# Minibinder mutations against an ArsR-type helix-turn-helix protein

Target, an HTH arsR-type domain-containing protein from Dermacoccaceae: MADVFAALGHPTRMRVMTECGRAVRSTSQLQRSCAPISLPGMRKHLQVLEDAGLLRRTKVGRTVWCSAVPGSTDAAADYLLRLQSFWTDQLDSLANSLEK

Starting design, an 81-residue minibinder: SDEEDDEFRRLGADMFEDVKSALEDAIEAGDDSIDSDDFVSSLAKKILSKHGFPGAPENSILFYFLKYQIRKMISILKKYL

Structure prediction before any mutation:
Amino acid sequence: MADVFAALGHPTRMRVMTECGRAVRSTSQLQRSCAPISLPGMRKHLQVLEDAGLLRRTKVGRTVWCSAVPGSTDAAADYLLRLQSFWTDQLDSLANSLEK
Amino acid sequence: SDEEDDEFRRLGADMFEDVKSALEDAIEAGDDSIDSDDFVSSLAKKILSKHGFPGAPENSILFYFLKYQIRKMISILKKYL
Repeated sequence: MADVFAALGHPTRMRVMTECGRAVRSTSQLQRSCAPISLPGMRKHLQVLEDAGLLRRTKVGRTVWCSAVPGSTDAAADYLLRLQSFWTDQLDSLANSLEK
Repeated sequence: SDEEDDEFRRLGADMFEDVKSALEDAIEAGDDSIDSDDFVSSLAKKILSKHGFPGAPENSILFYFLKYQIRKMISILKKYL
């Protein structure tokens, strides 16, 4: 859980996951479309995502293909939605108690 | 399960109370900087670290989520205090 939130806490990695959710992408495609960074820099981001279980890398010939792991963000998304609902309720209760 | 829901409620309530207590203390002390990004960021980092979300805080979606919630609570407290 915490690894997924940390892995998604960077704009480049968020963009990578958006692109890989649409289609399988090569490392060079991601490097060109997601951020003005070096290829080694992109590989570091991809490693963080793969270590968190969000991305899968597969080498076919000379090309490394990146795909989003299906369902890998579901638990994190559910946790965040439950946390948001809890905070909304508590903030509403706080505001009501203070309006008196 | 009921056990998971109870644990989640306790963790969420602990985070909420920690934020509330820190903001109330700062307001009582007359700290005019509670609206600043530095204050809100420092508090969010502290809360996330305490509740088992370590690492570089600016590299976490929860960091930005918590900053948003802290700013909402500040708005409420300043309106009525």

The site was a largely hydrophobic, helical surface formed by the target's N-terminal residues A2 and F5 and its C-terminal stretch from Y79 to E99. The starting binder covered it with helix 1, helix 3 and the loop residue F53. Target W87 lay among binder F16, V19, L66, Q69 and M73, while binder D5 formed a salt bridge with target R82.

All structures and binding effects described here were computed, not measured. Each trial was compared with the reference, meaning the best design up to that point, and mutations always refer to the binder.

## Trial 1: N59G

With N59G, the design was expected to bind about as well as the reference. Binder N59, in a loop, had no consistent contact with the target, and glycine only grazed target G9. Removing the amide side chain apparently cost little, and the starting design remained the reference.

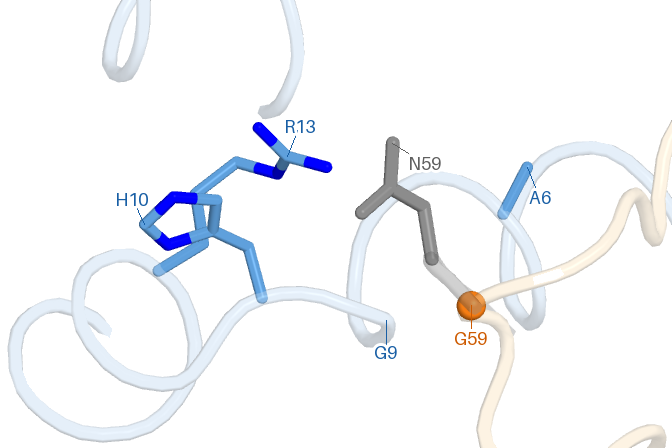
N59G is shown near target A6, G9, H10 and R13, with the old side chain in gray, the new one in orange and target residues in blue. Throughout, dashed lines are the polar contacts of just the one model drawn; the text goes by what most predictions agree on, which may be fewer bonds.

## Trial 2: E58D and I76L

Together, E58D and I76L left predicted binding essentially unchanged. Neither acidic residue at loop position 58 held a contact with the target. In helix 3, isoleucine had rested against target L91, L94 and A95, whereas leucine reached only L94 and A95. Neither mutation was kept.

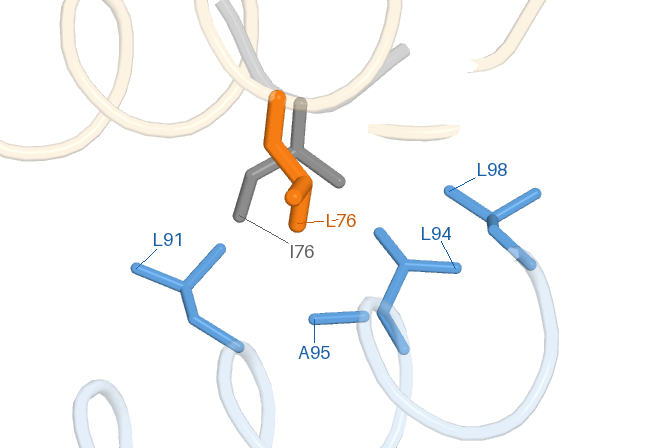
I76L is shown with target L91, L94, A95 and L98.

## Trial 3: M15A

The M15A variant was expected to be a stronger binder and became the reference. Methionine and alanine at this helix 1 position both just brushed target W87, so the contact changes lay elsewhere. Binder L11 gained packing against target L83 and a backbone hydrogen bond to W87, and binder E7 gained a backbone hydrogen bond to target Y79. Binder L66 lost its packing on W87. The smaller side chain may have let helix 1 settle more snugly against the target.

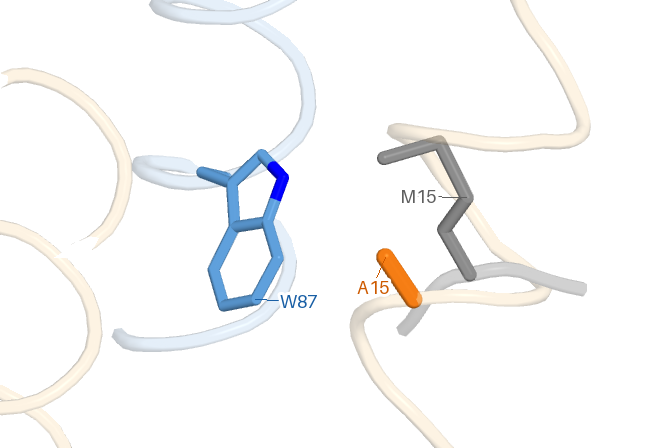
M15A is shown beside target W87.

## Trial 4: A15I

A15I gave a design expected to be a weaker binder, and alanine stayed. Isoleucine made no more than glancing contact with target W87. Binder L66 returned to that tryptophan, but helix 1 lost E7's hydrogen bond to target Y79, F8's packing on target F86 and L11's on target L83. A bulky, β-branched residue probably disturbed the seating of the helix.

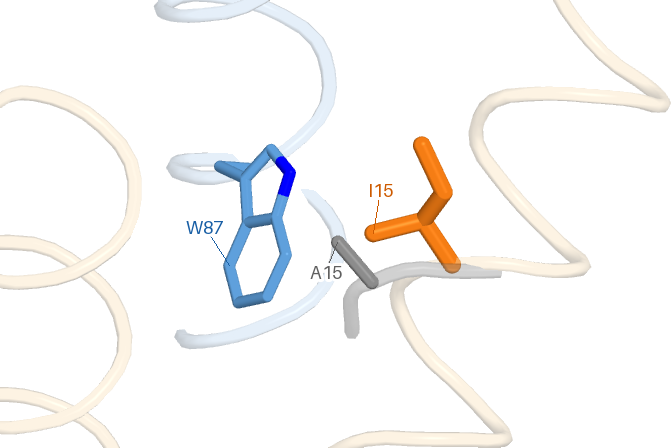
A15I is shown beside target W87.

## Trial 5: A15F

A weaker binder was predicted for A15F, which was discarded. The ring scarcely met target W87. Binder L66 again regained W87, while binder E7 lost its hydrogen bond to target Y79 and binder N59 came off target G9. With methionine, isoleucine and phenylalanine all behind alanine, position 15 seemed to favor small size over added hydrophobic surface.

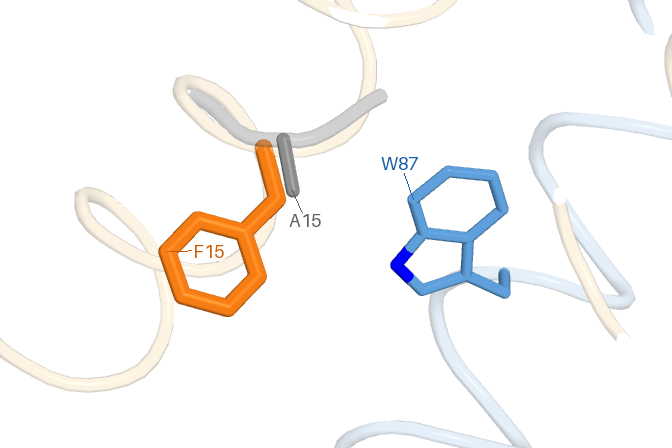
A15F is shown beside target W87.

## Trial 6: L81F

L81F made no appreciable difference to expected binding. The binder's C-terminal leucine had only skimmed target L98, and phenylalanine found no lasting contact. The position appeared too peripheral for a larger side chain to help, so leucine was retained.

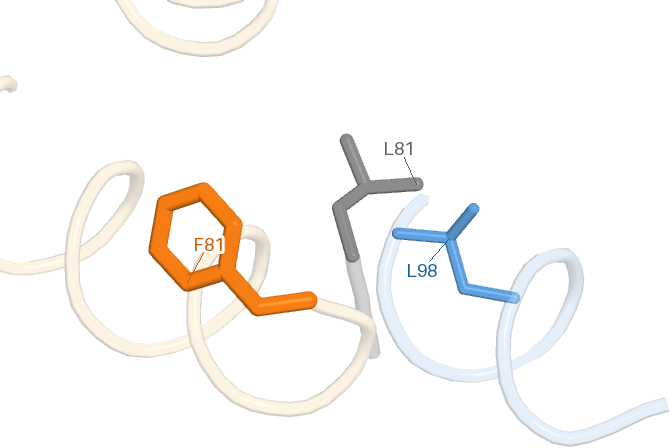
L81F is shown near target L98.

## Trial 7: N59G

Tried on the reference carrying M15A, N59G was expected to be neither a stronger nor a weaker binder. This time asparagine did lie against target G9, and glycine reduced that to a light touch. The contact evidently contributed little, and the mutation was not adopted.

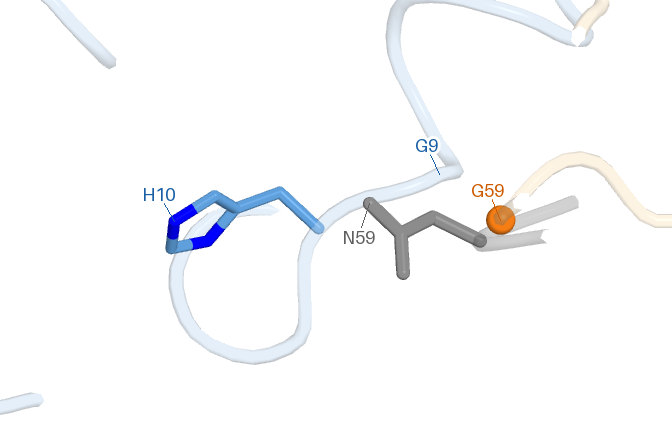
N59G is shown with target G9 and H10.

## Trial 8: F16L

Predicted binding held about level with F16L. In helix 1, phenylalanine had spanned target W87, Q90, L91 and L94, while the smaller leucine kept only W87 and Q90. Binder K20 and M73 also lost hold of target L94. These losses did not show in the outcome, suggesting that an aromatic ring was not essential here. The reference kept F16.

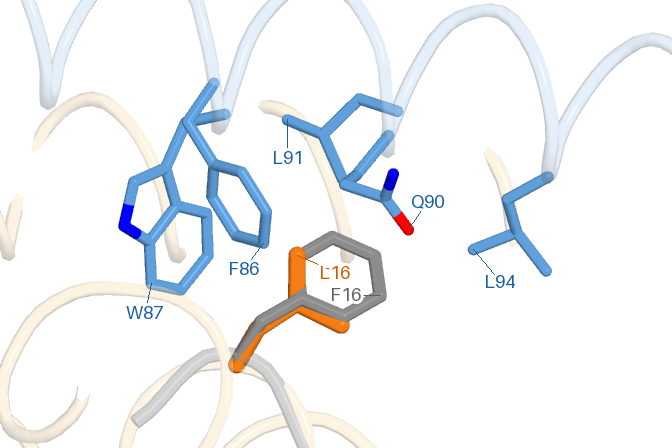
F16L is shown with target F86, W87, Q90, L91 and L94.

## Trial 9: A13E

The A13E variant was expected to bind much like the reference and was set aside. Alanine in helix 1 had been barely within reach of target F86, and the longer glutamate lay against it. A charged side chain beside an aromatic ring may have offered little net benefit.

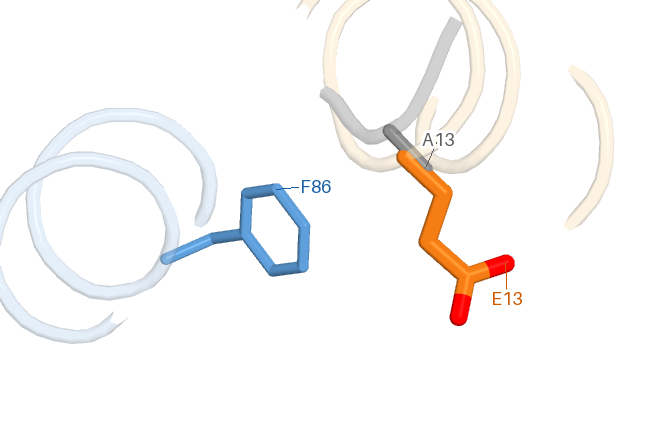
A13E is shown beside target F86.

## Trial 10: M73I

M73I was expected to make a weaker binder, so methionine stayed. From helix 3, it had packed against target L91 and L94, whereas isoleucine met W87 and L91. Binder L66 gained W87, but binder F16, N59 and F65 lost target L91, G9 and L80, respectively. The long, flexible methionine probably fitted between the helices in a way that the shorter, branched isoleucine could not, with effects across the interface.

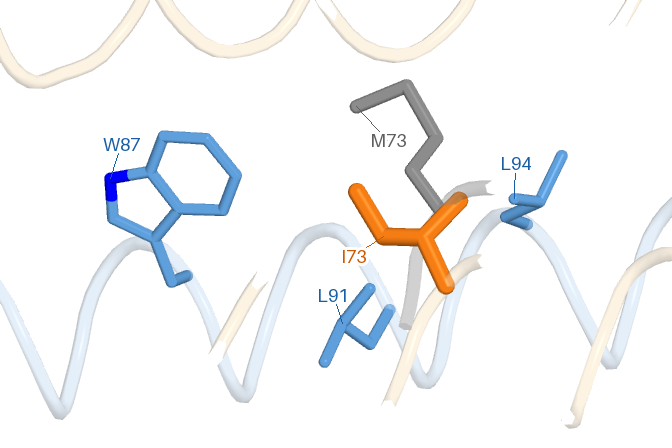
M73I is shown with target W87, L91 and L94.

## Trial 11: F16I

No real change in binding was predicted for F16I, and it was not kept. Isoleucine held target W87 and Q90, gave up L91 and L94, and picked up F86. Binder A13 also gained F86, while binder K20 lost target L94. All three hydrophobic residues tried at position 16 contacted W87 and Q90, which may explain their similar outcomes.

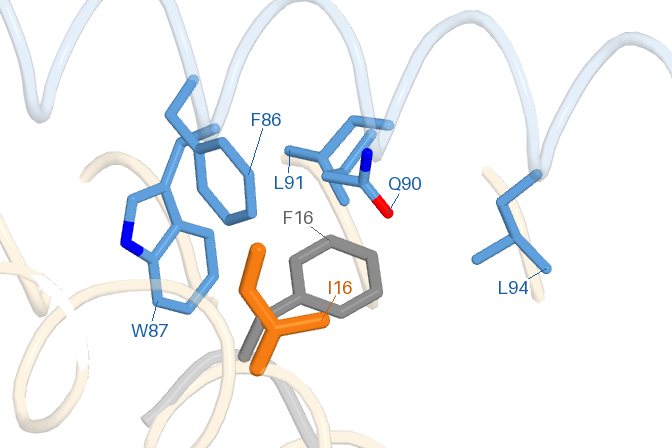
F16I is shown with target F86, W87, Q90, L91 and L94.

## Trial 12: A56M and L66M

The design combining A56M and L66M was expected to be a stronger binder, and both mutations entered the reference. Loop residue A56 had made no stable contact, but methionine reached target F5 and A6. In helix 3, M66 packed against target W87, which leucine had only grazed. Binder P57 gained target A6 and G9, and binder F53 gained target Y79, while binder N59 left G9.

Flexible, nonpolar methionines plausibly filled space at both sites. Neither mutation was tested alone, so the gain could not be assigned to either one.

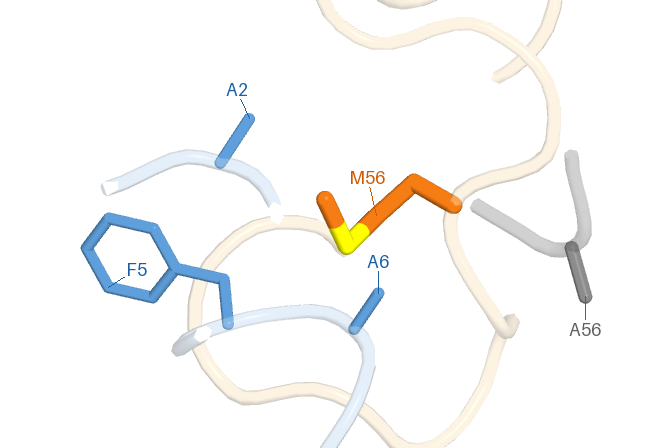
A56M is shown with target A2, F5 and A6, with the old binder laid onto the new pose.

## Trial 13: A15F and F53W

With A15F and F53W, the design was expected to be a much weaker binder, and both were rejected. F15 made only marginal contact with target Y79 and W87, and W53 in the loop met the same target residues as phenylalanine, A2 and Y79. Binder L11 lost its packing on target L83 and its hydrogen bond to W87. A salt bridge from binder D5 to target R82 did not compensate, nor did packing of binder N59 on target G9 and binder M73 on W87.

A15F had been unfavorable on an earlier reference and likely contributed, but the effect of F53W was not isolated.

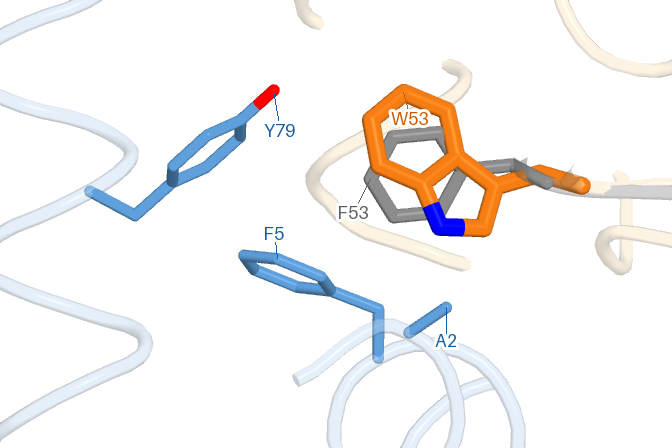
F53W is shown with target A2, F5 and Y79.

## Trial 14: K78L

K78L left the expected strength of binding about where it was. Neither lysine nor leucine at this helix 3 position engaged the target, so the added hydrophobic surface had no partner there. Lysine remained.

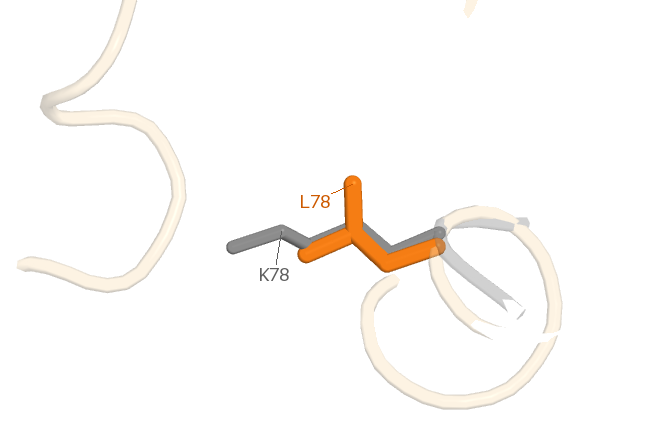
K78L is shown, with no target residue close enough to be drawn.

## Trial 15: G12S

The G12S variant was predicted to be a comparable binder and was not carried forward. Serine in helix 1 packed against target F86, which glycine had hardly touched, and binder N59 regained target G9. In exchange, binder F8 lost F86, and binder L11 lost both target L83 and its hydrogen bond to W87. Gains and losses may have canceled, and the L11 contacts alone did not seem to decide the outcome.

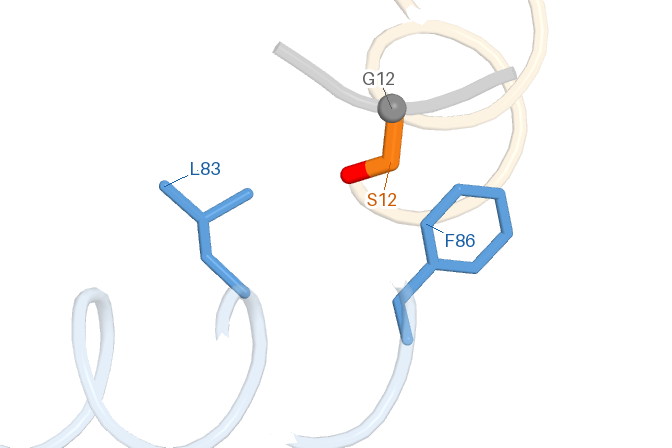
G12S is shown with target L83 and F86.

## Trial 16: I76V

Expected binding was about the same with I76V, and isoleucine stayed. The shorter valine kept target L94 and A95 but lost L91, as leucine had in trial 2, while binder N59 gained target G9. Reaching L91 from this helix 3 position appeared dispensable.

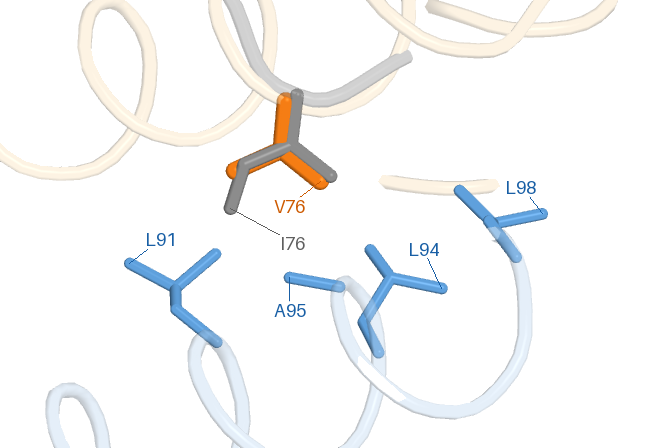
I76V is shown with target L91, L94, A95 and L98.

## Trial 17: I61P

I61P produced a design expected to be a stronger binder, and it became the reference. Isoleucine had packed against target F5 and L80, whereas proline lay against target L8, and binder N59 regained target G9. Position 61 sat at the start of helix 3, where proline is usually well tolerated and can restrict the backbone. That may have steadied the junction with the loop, although the contacts alone did not explain the gain.

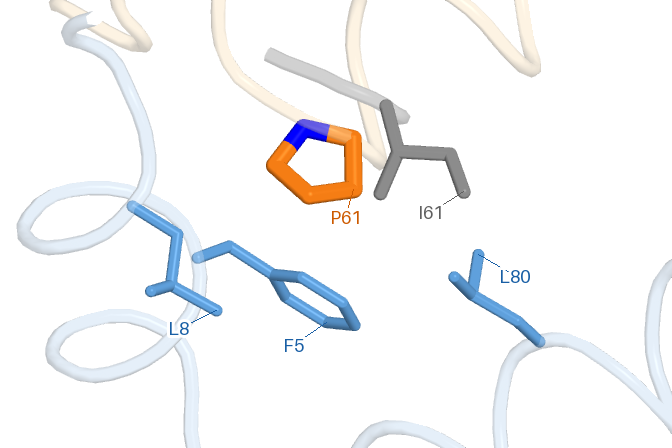
I61P is shown with target F5, L8 and L80.

## The final design

The best design overall carried M15A, A56M, L66M and I61P. It was expected to be a far stronger binder than the starting design, and its interface was predicted with confidence.

Final sequence: SDEEDDEFRRLGADAFEDVKSALEDAIEAGDDSIDSDDFVSSLAKKILSKHGFPGMPENSPLFYFMKYQIRKMISILKKYL

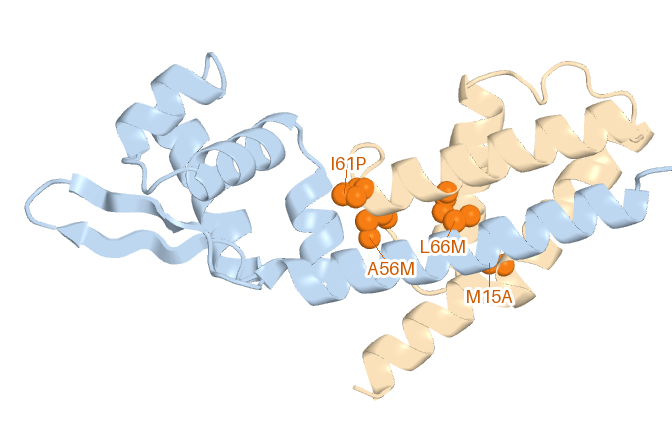
The final complex is shown with the target in pale blue, the binder in pale orange and the side chains that differ from the start as orange spheres.

## What the target wants from a binder

The predictions favored broad, mostly nonpolar coverage of the target's C-terminal stretch. Binder F16, V19, F65, M66 and Q69 surrounded target W87, binder F8 and L11 covered target L83, and backbone hydrogen bonds joined binder E7 and L11 to target Y79 and W87. Farther along, binder M73, I76 and Y80 covered the surface from target L91 to E99. Positions 16 and 76 accepted several hydrophobic side chains, while position 73 favored methionine over isoleucine.

At the target's N-terminal end, the favored arrangement placed binder F53, M56, P57, P61 and L62 against target A2, F5, A6, L8 and G9. Proline was preferred to isoleucine at the start of helix 3, and methionines at 56 and 66 were favored as a pair.

The clearest thing to avoid was bulk at binder position 15, where alanine gave the best predicted binding, and especially the pairing of F15 with W53. Added hydrophobic surface at the peripheral positions 78 and 81 brought no predicted benefit, nor did extra contact with target F86 from binder positions 12 and 13.